A histidine on a short helix, with an aspartate and an arginine on the strands to either side, marked the site on Staphostatin B considered here. The target is a protease inhibitor from Staphylococcus aureus, and the binder was an antibody Fv. Every structure and binding effect described below was predicted by computation, and none was measured in a laboratory.

Target sequence: MYQLQFINLVYDTTKLTHLEQTNINLFIGNWSNHQLQKSICIRHGDDTSHNQYHILFIDTAHQRIKFSSIDNEEIIYILDYDDTQHILMQTSSKQGIGTSRPIVYERLV

Starting binder: VH: EVQLVQSGAEVKKPGESLKISCKGSGYDFAKHNIGWVRQMPGKGLEWMGMIFLIASETRYSPSFQGQVTISADKSITTAYLQWSSLKASDTAMYYCARMGYSPLGKYTPPWGQGTLVTVSS VL: DIVMTQTPLSSPVTLGQPASISCRSSQSLDEFDGPTLLSWLQQRPGQPPRLLIYKVSNRASGVPDRFSGSGAGTDFTLKISRVEAEDVGVYYCMQEVGELWTFGGGTKVEIK

This is the structural model for those sequences.
Amino acid sequence: MYQLQFINLVYDTTKLTHLEQTNINLFIGNWSNHQLQKSICIRHGDDTSHNQYHILFIDTAHQRIKFSSIDNEEIIYILDYDDTQHILMQTSSKQGIGTSRPIVYERLV
Amino acid sequence: EVQLVQSGAEVKKPGESLKISCKGSGYDFAKHNIGWVRQMPGKGLEWMGMIFLIASETRYSPSFQGQVTISADKSITTAYLQWSSLKASDTAMYYCARMGYSPLGKYTPPWGQGTLVTVSS
Amino acid sequence: DIVMTQTPLSSPVTLGQPASISCRSSQSLDEFDGPTLLSWLQQRPGQPPRLLIYKVSNRASGVPDRFSGSGAGTDFTLKISRVEAEDVGVYYCMQEVGELWTFGGGTKVEIK
């Protein structure tokens, strides 16, 4: 039984460059880690979405985004794009030390 | 395997135009960034600029803004560096490179083999 | 713009002895909740550059463990514990903060 996490990314499109918006799109989709039986569903969201996450930073040169849940801003999520089939997710804590070991997710159809 | 293969050496005269190429293979070319680097004879590496292929946007080092054109053709997975009017001071080795590193460690982000451009009267 | 300053410019070394190369940035390369994006490149004579160290201290695939990187903030170091003949070449530090790459001026390692 896979554990599914919904991530609805909330941001103001009028305040982002075209390059920044296209970098967010790299991560949109359904992703899974079969070994850990975890899945994530990353979508564009708005202020009416459940499971809202606010984008904190977009690194266009390294194809990385950072975001936090509106329900727990202490946890920083970091996504790295590797290729069309793979992304990596790590977590960090504002109070904690260091960043978690990356979880590799593979794109689902 | 992930590769960048550049076009062959060029011998040109001042005032001539030139377009050199960098063909990527083994990865999703359109989703990554390609940078260009100049190395003048006996000198160090100089960042010229980069193309963000996902958005087809370019960024240039201030030293190279207006001096060269960086472009790409995604349909043939190829990036380009172009001069409209070469100068003798453009004599150098030119490298293309993929930005960053592989987060999965499957490969070392590649550099092209280099294109030697010689501009002389 | 971030300026990267390398020292020394040339490092002649006896085979089997250590070498140490310094790289200083004009501003901190550390970023909030992310890796410090400082790399080292090796360029052997007549060859293109290749990635040696990324994220300050991580060896790229195929790089021997005699190479090590360290540092934080504005000060970074590449060390070769025992220099071999194949280590002759020029070494560059490189920062990748934002949308610009910036190289150090290079350090030539040669056998004396």

Numbering runs sequentially along each chain and follows no antibody scheme. Binder residues are marked heavy or light, and the rest belong to the target. Each trial was compared with the parent, meaning the best design up to that point.

Trial 1 made light L37E in CDR-L1. The starting design could not be placed reliably on the target, so the leucine had no assignable partners. Carrying this mutation, the predicted complex appeared just as poor as the parent's. Its placement stayed uncertain, and the glutamate was not kept.

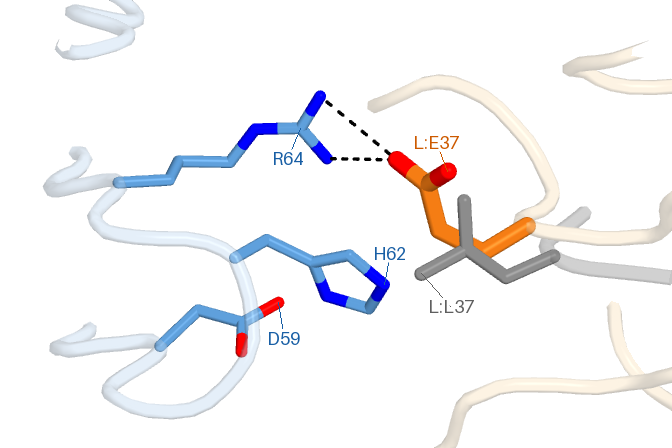
Light L37E is shown with target D59, H62 and R64, with the old side chain gray, the new one orange and target residues blue. In every panel, a dashed line is a polar contact in that particular model; the text counts only contacts that most of the models share.

Trial 2 made heavy A55F in CDR-H2, at an alanine whose contacts were likewise unknown. The model suggested that affinity remained as poor as before. The added aromatic ring produced no dependable pose to interpret, and the parent stayed.

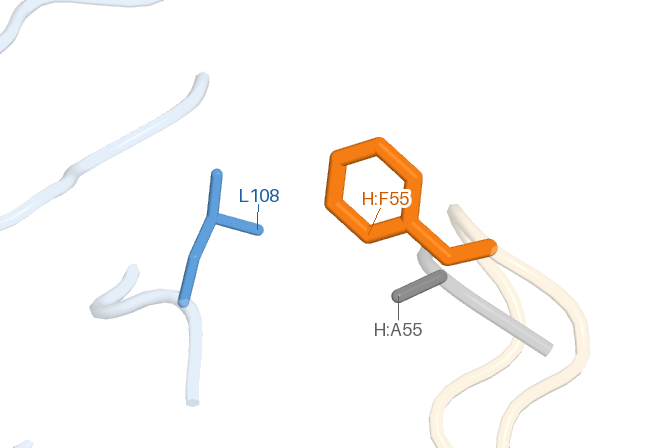
Heavy A55F is shown with target L108, the parent overlaid on the variant's pose.

Trial 3 made heavy G100N in CDR-H3, replacing a flexible glycine that had no defined partners. If this mutation were made, binding would probably be equally poor. Again no trustworthy interface emerged, and the starting design remained the parent.

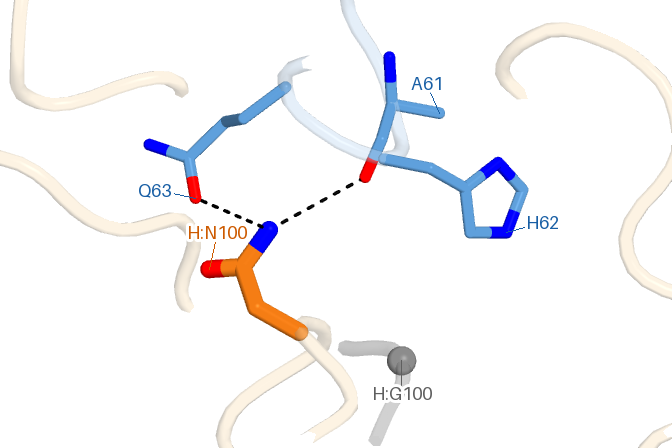
Heavy G100N is shown with target A61, H62 and Q63.

Trial 4 combined heavy P109R + light L37E, replacing a CDR-H3 proline and the CDR-L1 leucine, neither with known contacts. Carrying both, the modelled complex appeared far more stable, and this design became the parent. Light E37 formed a salt bridge with R64 and both hydrogen-bonded to and rested against H62, despite the nearby negative charge of D59. Heavy R109 made no consistent target contact. Since the glutamate alone had not sufficed, the arginine or the loss of proline may have helped indirectly, perhaps by reshaping CDR-H3. Heavy P109R was never tested alone, so the glutamate's share remained unknown.

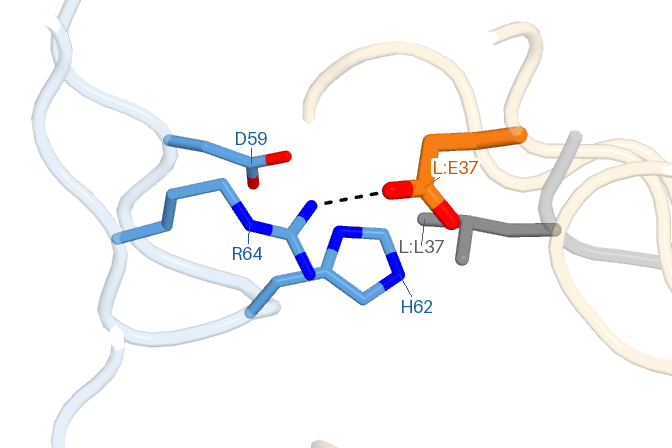
Light L37E is shown with target D59, H62 and R64.

Trial 5 made light K55Y in CDR-L2, where the lysine had held a positive charge near R64. The model suggested that affinity stayed about where it was. The tyrosine lay against R64 and hydrogen-bonded to it, while heavy-chain contacts were both gained and lost. Those shifts may have offset the relief of charge repulsion, and the lysine was retained.

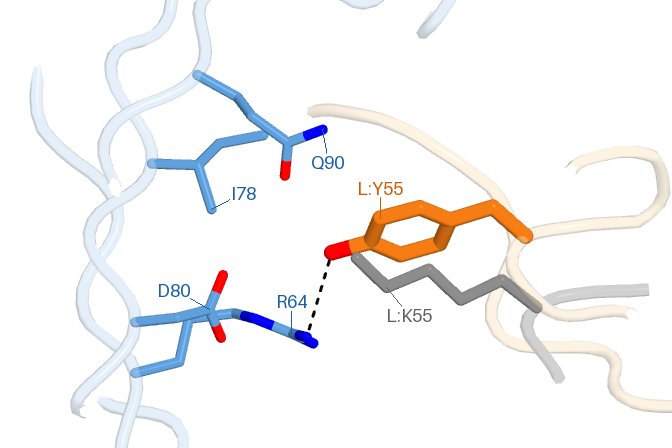
Light K55Y is shown with target R64, I78, D80 and Q90.

Trial 6 made heavy A55S, at an alanine that rested on L19. With this mutation, binding would probably be compromised, so it was dropped. The serine still touched L19, but heavy M50 and heavy F52 lost their packing against A61. A hydroxyl is costly to strip of water and probably suited the leucine's nonpolar surface less well than a plain methyl group.

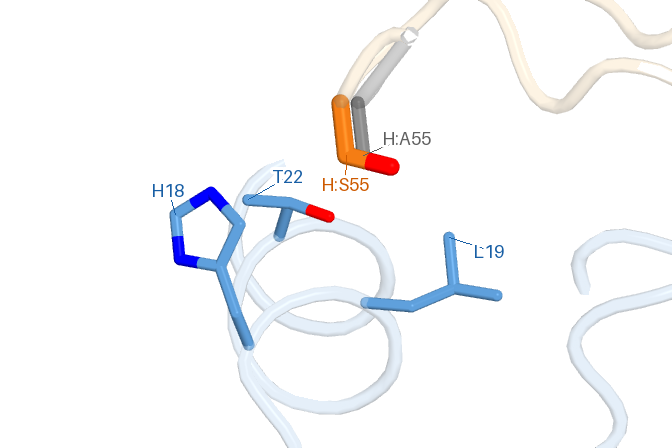
Heavy A55S is shown with target H18, L19 and T22.

Trial 7 combined heavy N33T + heavy M99L. The CDR-H1 asparagine had hydrogen-bonded to the backbone of T60 and A61, whereas the CDR-H3 methionine had no persistent partner. Carrying the pair, the predicted complex appeared less stable than the parent's, and neither was kept. Neither new residue held a steady contact. Threonine was probably too short to reach the backbone as the amide had, although this trial did not separate the mutations.

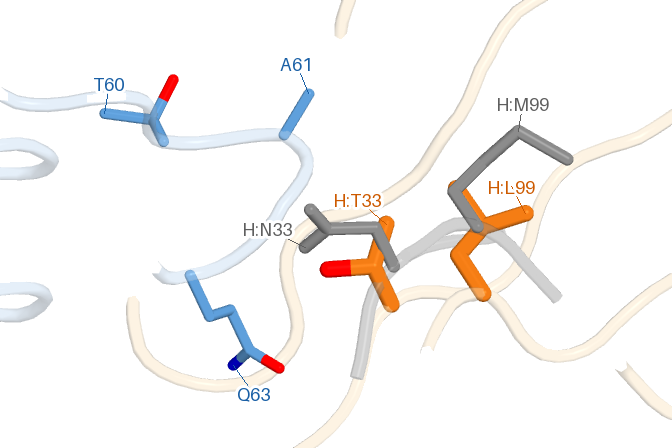
Heavy N33T + heavy M99L is shown with target T60, A61 and Q63.

Trial 8 made heavy P103Y in CDR-H3, where the proline had sat against D82 and L88. The model suggested higher affinity than before, and the variant became the parent. The tyrosine packed against L88, P102 and V104, and its backbone hydrogen-bonded to D82, while heavy L104 let go of V104. Proline lacks a backbone NH, so the gain could have come from supplying that donor, from freeing the loop, or from wider packing.

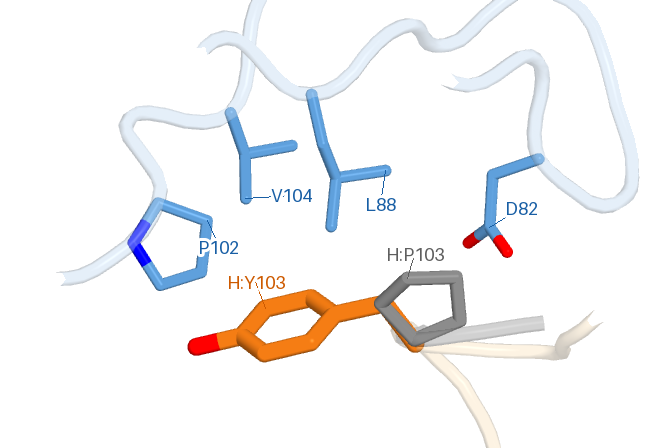
Heavy P103Y is shown with target D82, L88, P102 and V104.

Trial 9 made heavy Y103V, removing the ring that lay across L88, P102 and V104. If this swap were made, binding would probably be little changed. Valine preserved the backbone bond to D82 and the contact with L88, but reached neither P102 nor V104. This implied that replacing proline had mattered more than adding a ring. The tyrosine stayed in the parent.

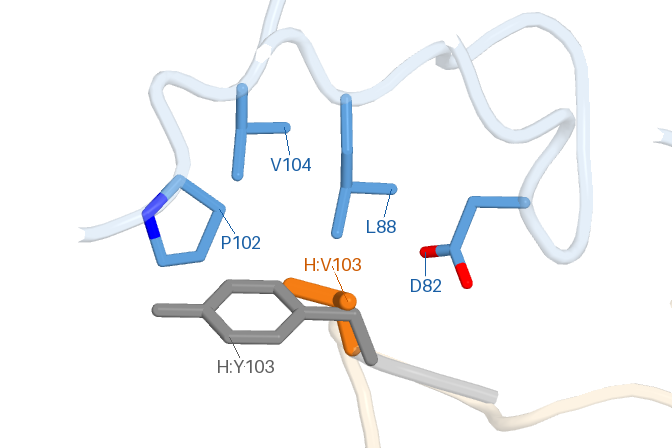
Heavy Y103V is shown with target D82, L88, P102 and V104.

Trial 10 combined heavy G26S + heavy M99L. The glycine had only grazed T84, and the methionine A61 and Q63. Carrying both, the computed complex appeared about as stable as the parent's, and neither was adopted. The serine found no lasting partner, and the leucine just brushed A61. Tolerance of leucine here pointed to heavy N33T as the likelier cause of the loss in trial 7.

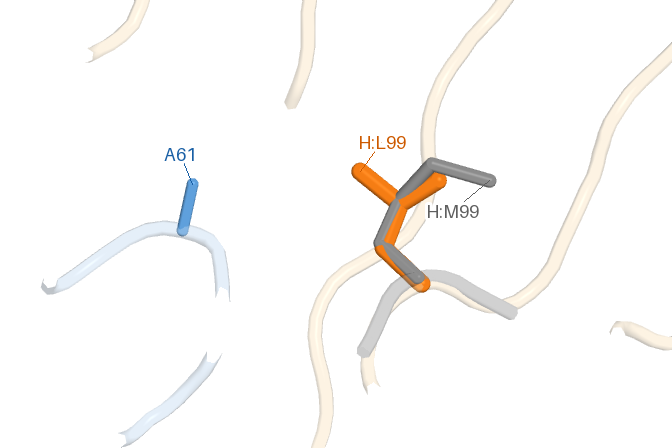
Heavy M99L is shown with target A61.

Trial 11 combined heavy M50S + light G98F. The CDR-H2 methionine had packed against A61, which the CDR-L3 glycine lightly touched. The model suggested far lower affinity, and the pair was discarded. The binder no longer had a reliable pose. Shrinking one neighbor of A61 may have removed support, and enlarging the other may have caused crowding, but the effects could not be separated.

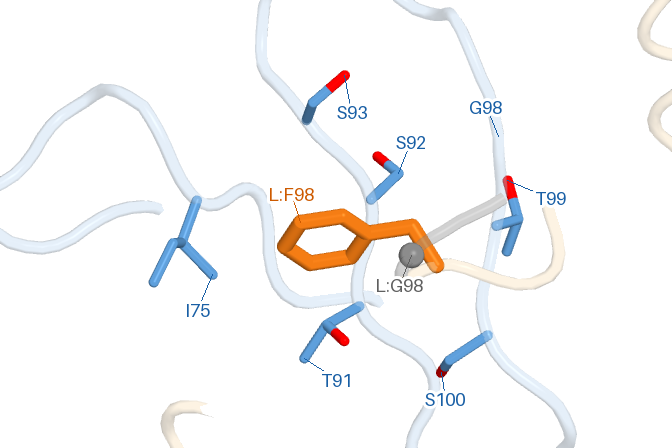
Light G98F is shown with target I75, T91, S92, S93 and T99, the parent overlaid on the variant's pose.

Trial 12 combined light D33W + light E37T in CDR-L1. The aspartate had touched I76, while the glutamate lay against H62, near D59, and paired with R64. If both were made, binding would probably be severely compromised, so the parent stood. No dependable pose remained. Losing the salt bridge to R64 was a plausible cause, but so was putting a bulky tryptophan in place of a small acidic residue.

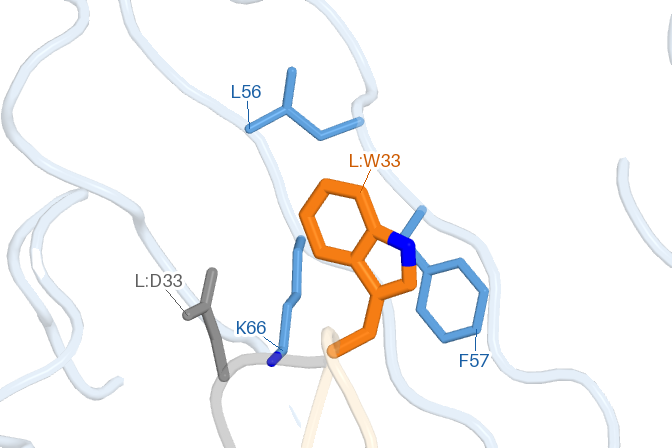
Light D33W is shown with target L56, F57 and K66, the parent overlaid on the variant's pose.

Trial 13 made light F32Y, at a ring that leaned on L56. Carrying the tyrosine, the modelled complex appeared about as stable as before. The residue still met L56 and gained a backbone hydrogen bond to K66. The ring common to both side chains probably supplied what mattered, and the phenylalanine was retained.

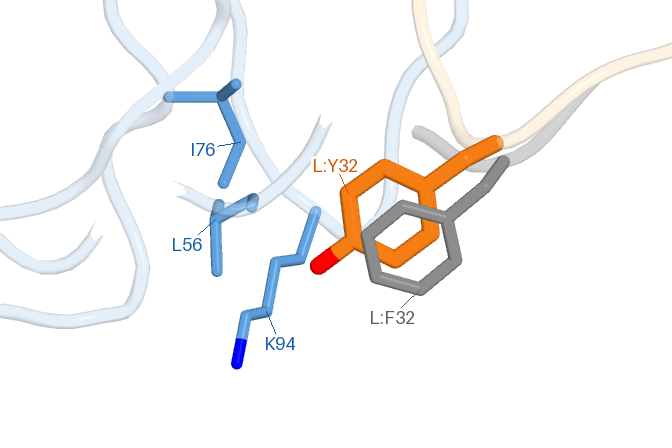
Light F32Y is shown with target L56, I76 and K94.

Trial 14 made light P35F, at a CDR-L1 proline with no regular target contact. The model suggested that affinity rose, and this design became the parent. The phenylalanine packed against R64, I78 and T99. Nearby, light D33 gained a backbone hydrogen bond to S92, and light E37 no longer sat close to D59. The ring probably covered unused surface, since arginine and isoleucine both pack well with aromatics, though a shift in the loop may also have helped.

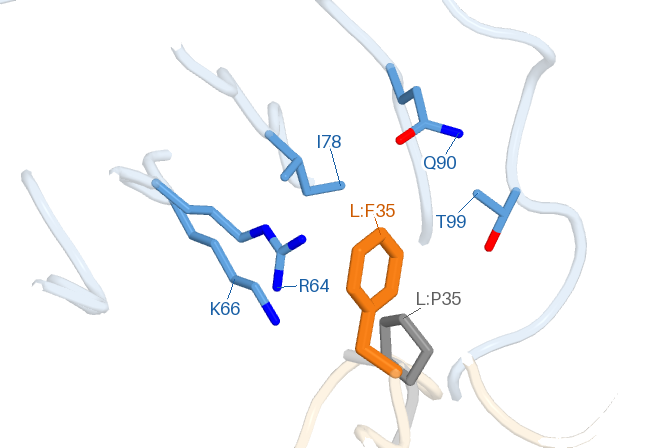
Light P35F is shown with target R64, K66, I78, Q90 and T99.

Trial 15 made heavy K31S in CDR-H1. The lysine had lain against Y81 and made a backbone hydrogen bond to Q63. With serine there, binding would probably be essentially untouched. The serine kept both interactions and added a hydrogen bond to Y81, but heavy H32 lost its hold on Q63 and Y81, and heavy N33 its bond to T60. Gains and losses may have cancelled, and the lysine stayed.

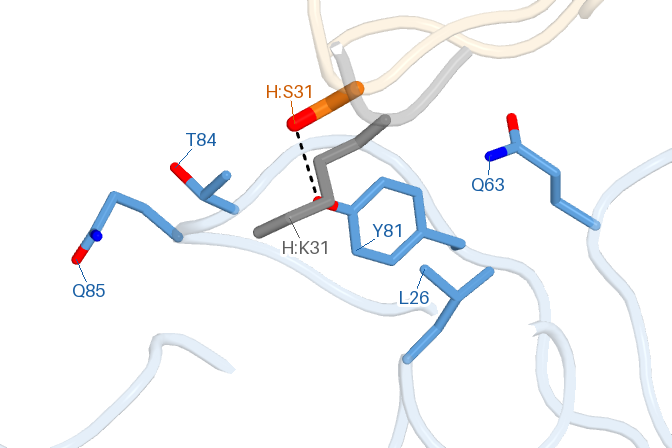
Heavy K31S is shown with target L26, Q63, Y81, T84 and Q85.

Trial 16 combined heavy Y103F + heavy R109A. The tyrosine had touched L88 and V104 and bonded to D82 through its backbone, while the arginine only skimmed H62. Carrying both mutations, the predicted complex appeared less stable than the parent's, and they were dropped. The phenylalanine kept the D82 bond but lost the packing, and the alanine had no steady partner. Because valine had been tolerated at heavy 103, the missing hydroxyl seemed an unlikely cause. Loss of indirect support from the arginine was plausible, but was not isolated.

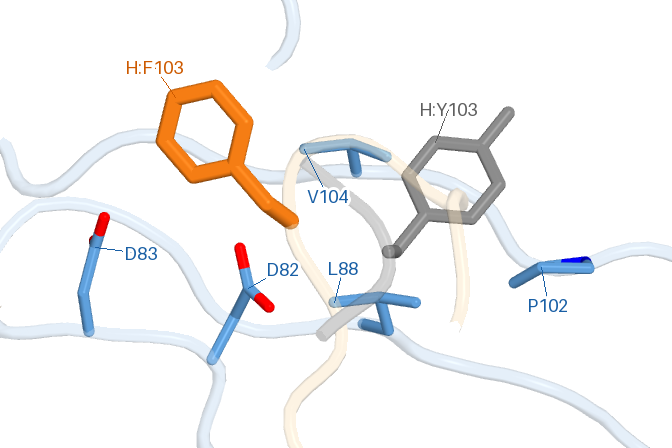
Heavy Y103F is shown with target D82, D83, L88, P102 and V104.

Trial 17 combined heavy K31S + heavy E57T. The lysine had engaged Q63 and Y81, and the CDR-H2 glutamate had faintly touched H18 and L19. The model suggested that affinity stayed roughly where it was, so the parent was retained. The serine again added a hydrogen bond to Y81, and the threonine scarcely reached L19, suggesting that neither original side chain was essential. Heavy Y103 lost its backbone bond to D82 without evident cost, a caution against crediting that bond alone for trial 8.

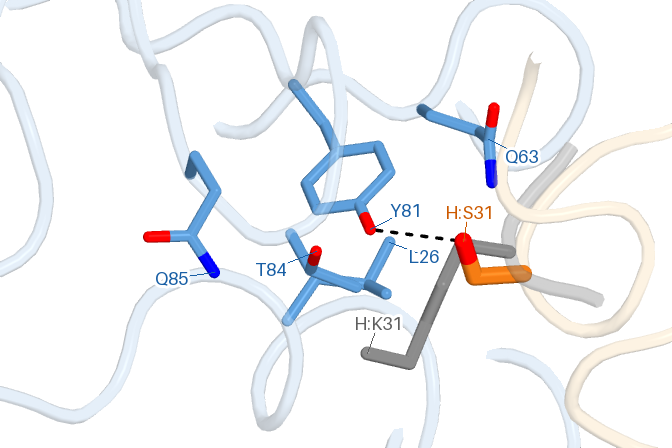
Heavy K31S is shown with target L26, Q63, Y81, T84 and Q85.

The best design overall came from trial 14. It carried heavy P103Y + heavy P109R + light P35F + light L37E, had a confidently modelled interface, and was predicted to bind far better than the start.

Final binder: VH: EVQLVQSGAEVKKPGESLKISCKGSGYDFAKHNIGWVRQMPGKGLEWMGMIFLIASETRYSPSFQGQVTISADKSITTAYLQWSSLKASDTAMYYCARMGYSYLGKYTRPWGQGTLVTVSS VL: DIVMTQTPLSSPVTLGQPASISCRSSQSLDEFDGFTELSWLQQRPGQPPRLLIYKVSNRASGVPDRFSGSGAGTDFTLKISRVEAEDVGVYYCMQEVGELWTFGGGTKVEIK

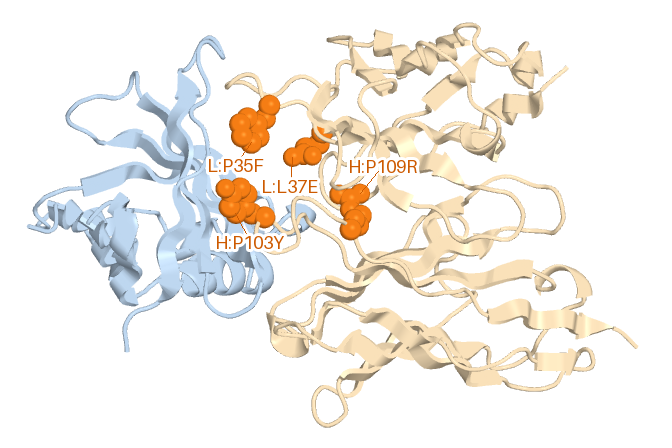
The final complex is shown with the target pale blue, the binder pale orange and the side chains that differ from the start as orange spheres.

Taken together, the predictions favored a CDR-L1 that was both acidic and aromatic. In the final model, light E37 paired with R64 and lay against H62, while light E31 and light D33 paired with K66. An aromatic ring at light 32 covered L56 and its neighbors, and another at light 35 covered R64, I78 and T99.

On the heavy chain, the predictions favored tyrosine or valine at heavy 103, within reach of L88 and D82, and arginine at heavy 109, though its role seemed indirect and was tested only in pairs. They also favored keeping the amide of heavy N33 against the backbone of T60 and A61, and a small nonpolar residue at heavy 55 beside L19. Heavy M50, heavy F52, heavy Y101 and light W101 provided nonpolar packing around A61 and H62, while heavy I54 rested on the helix bearing T22, N23 and L26.

The predictions argued against proline at heavy 103, heavy 109 or light 35, and against serine at heavy 55. The largest predicted losses came from paired mutations that either resized the neighbors of A61 or replaced the acids at light 33 and light 37.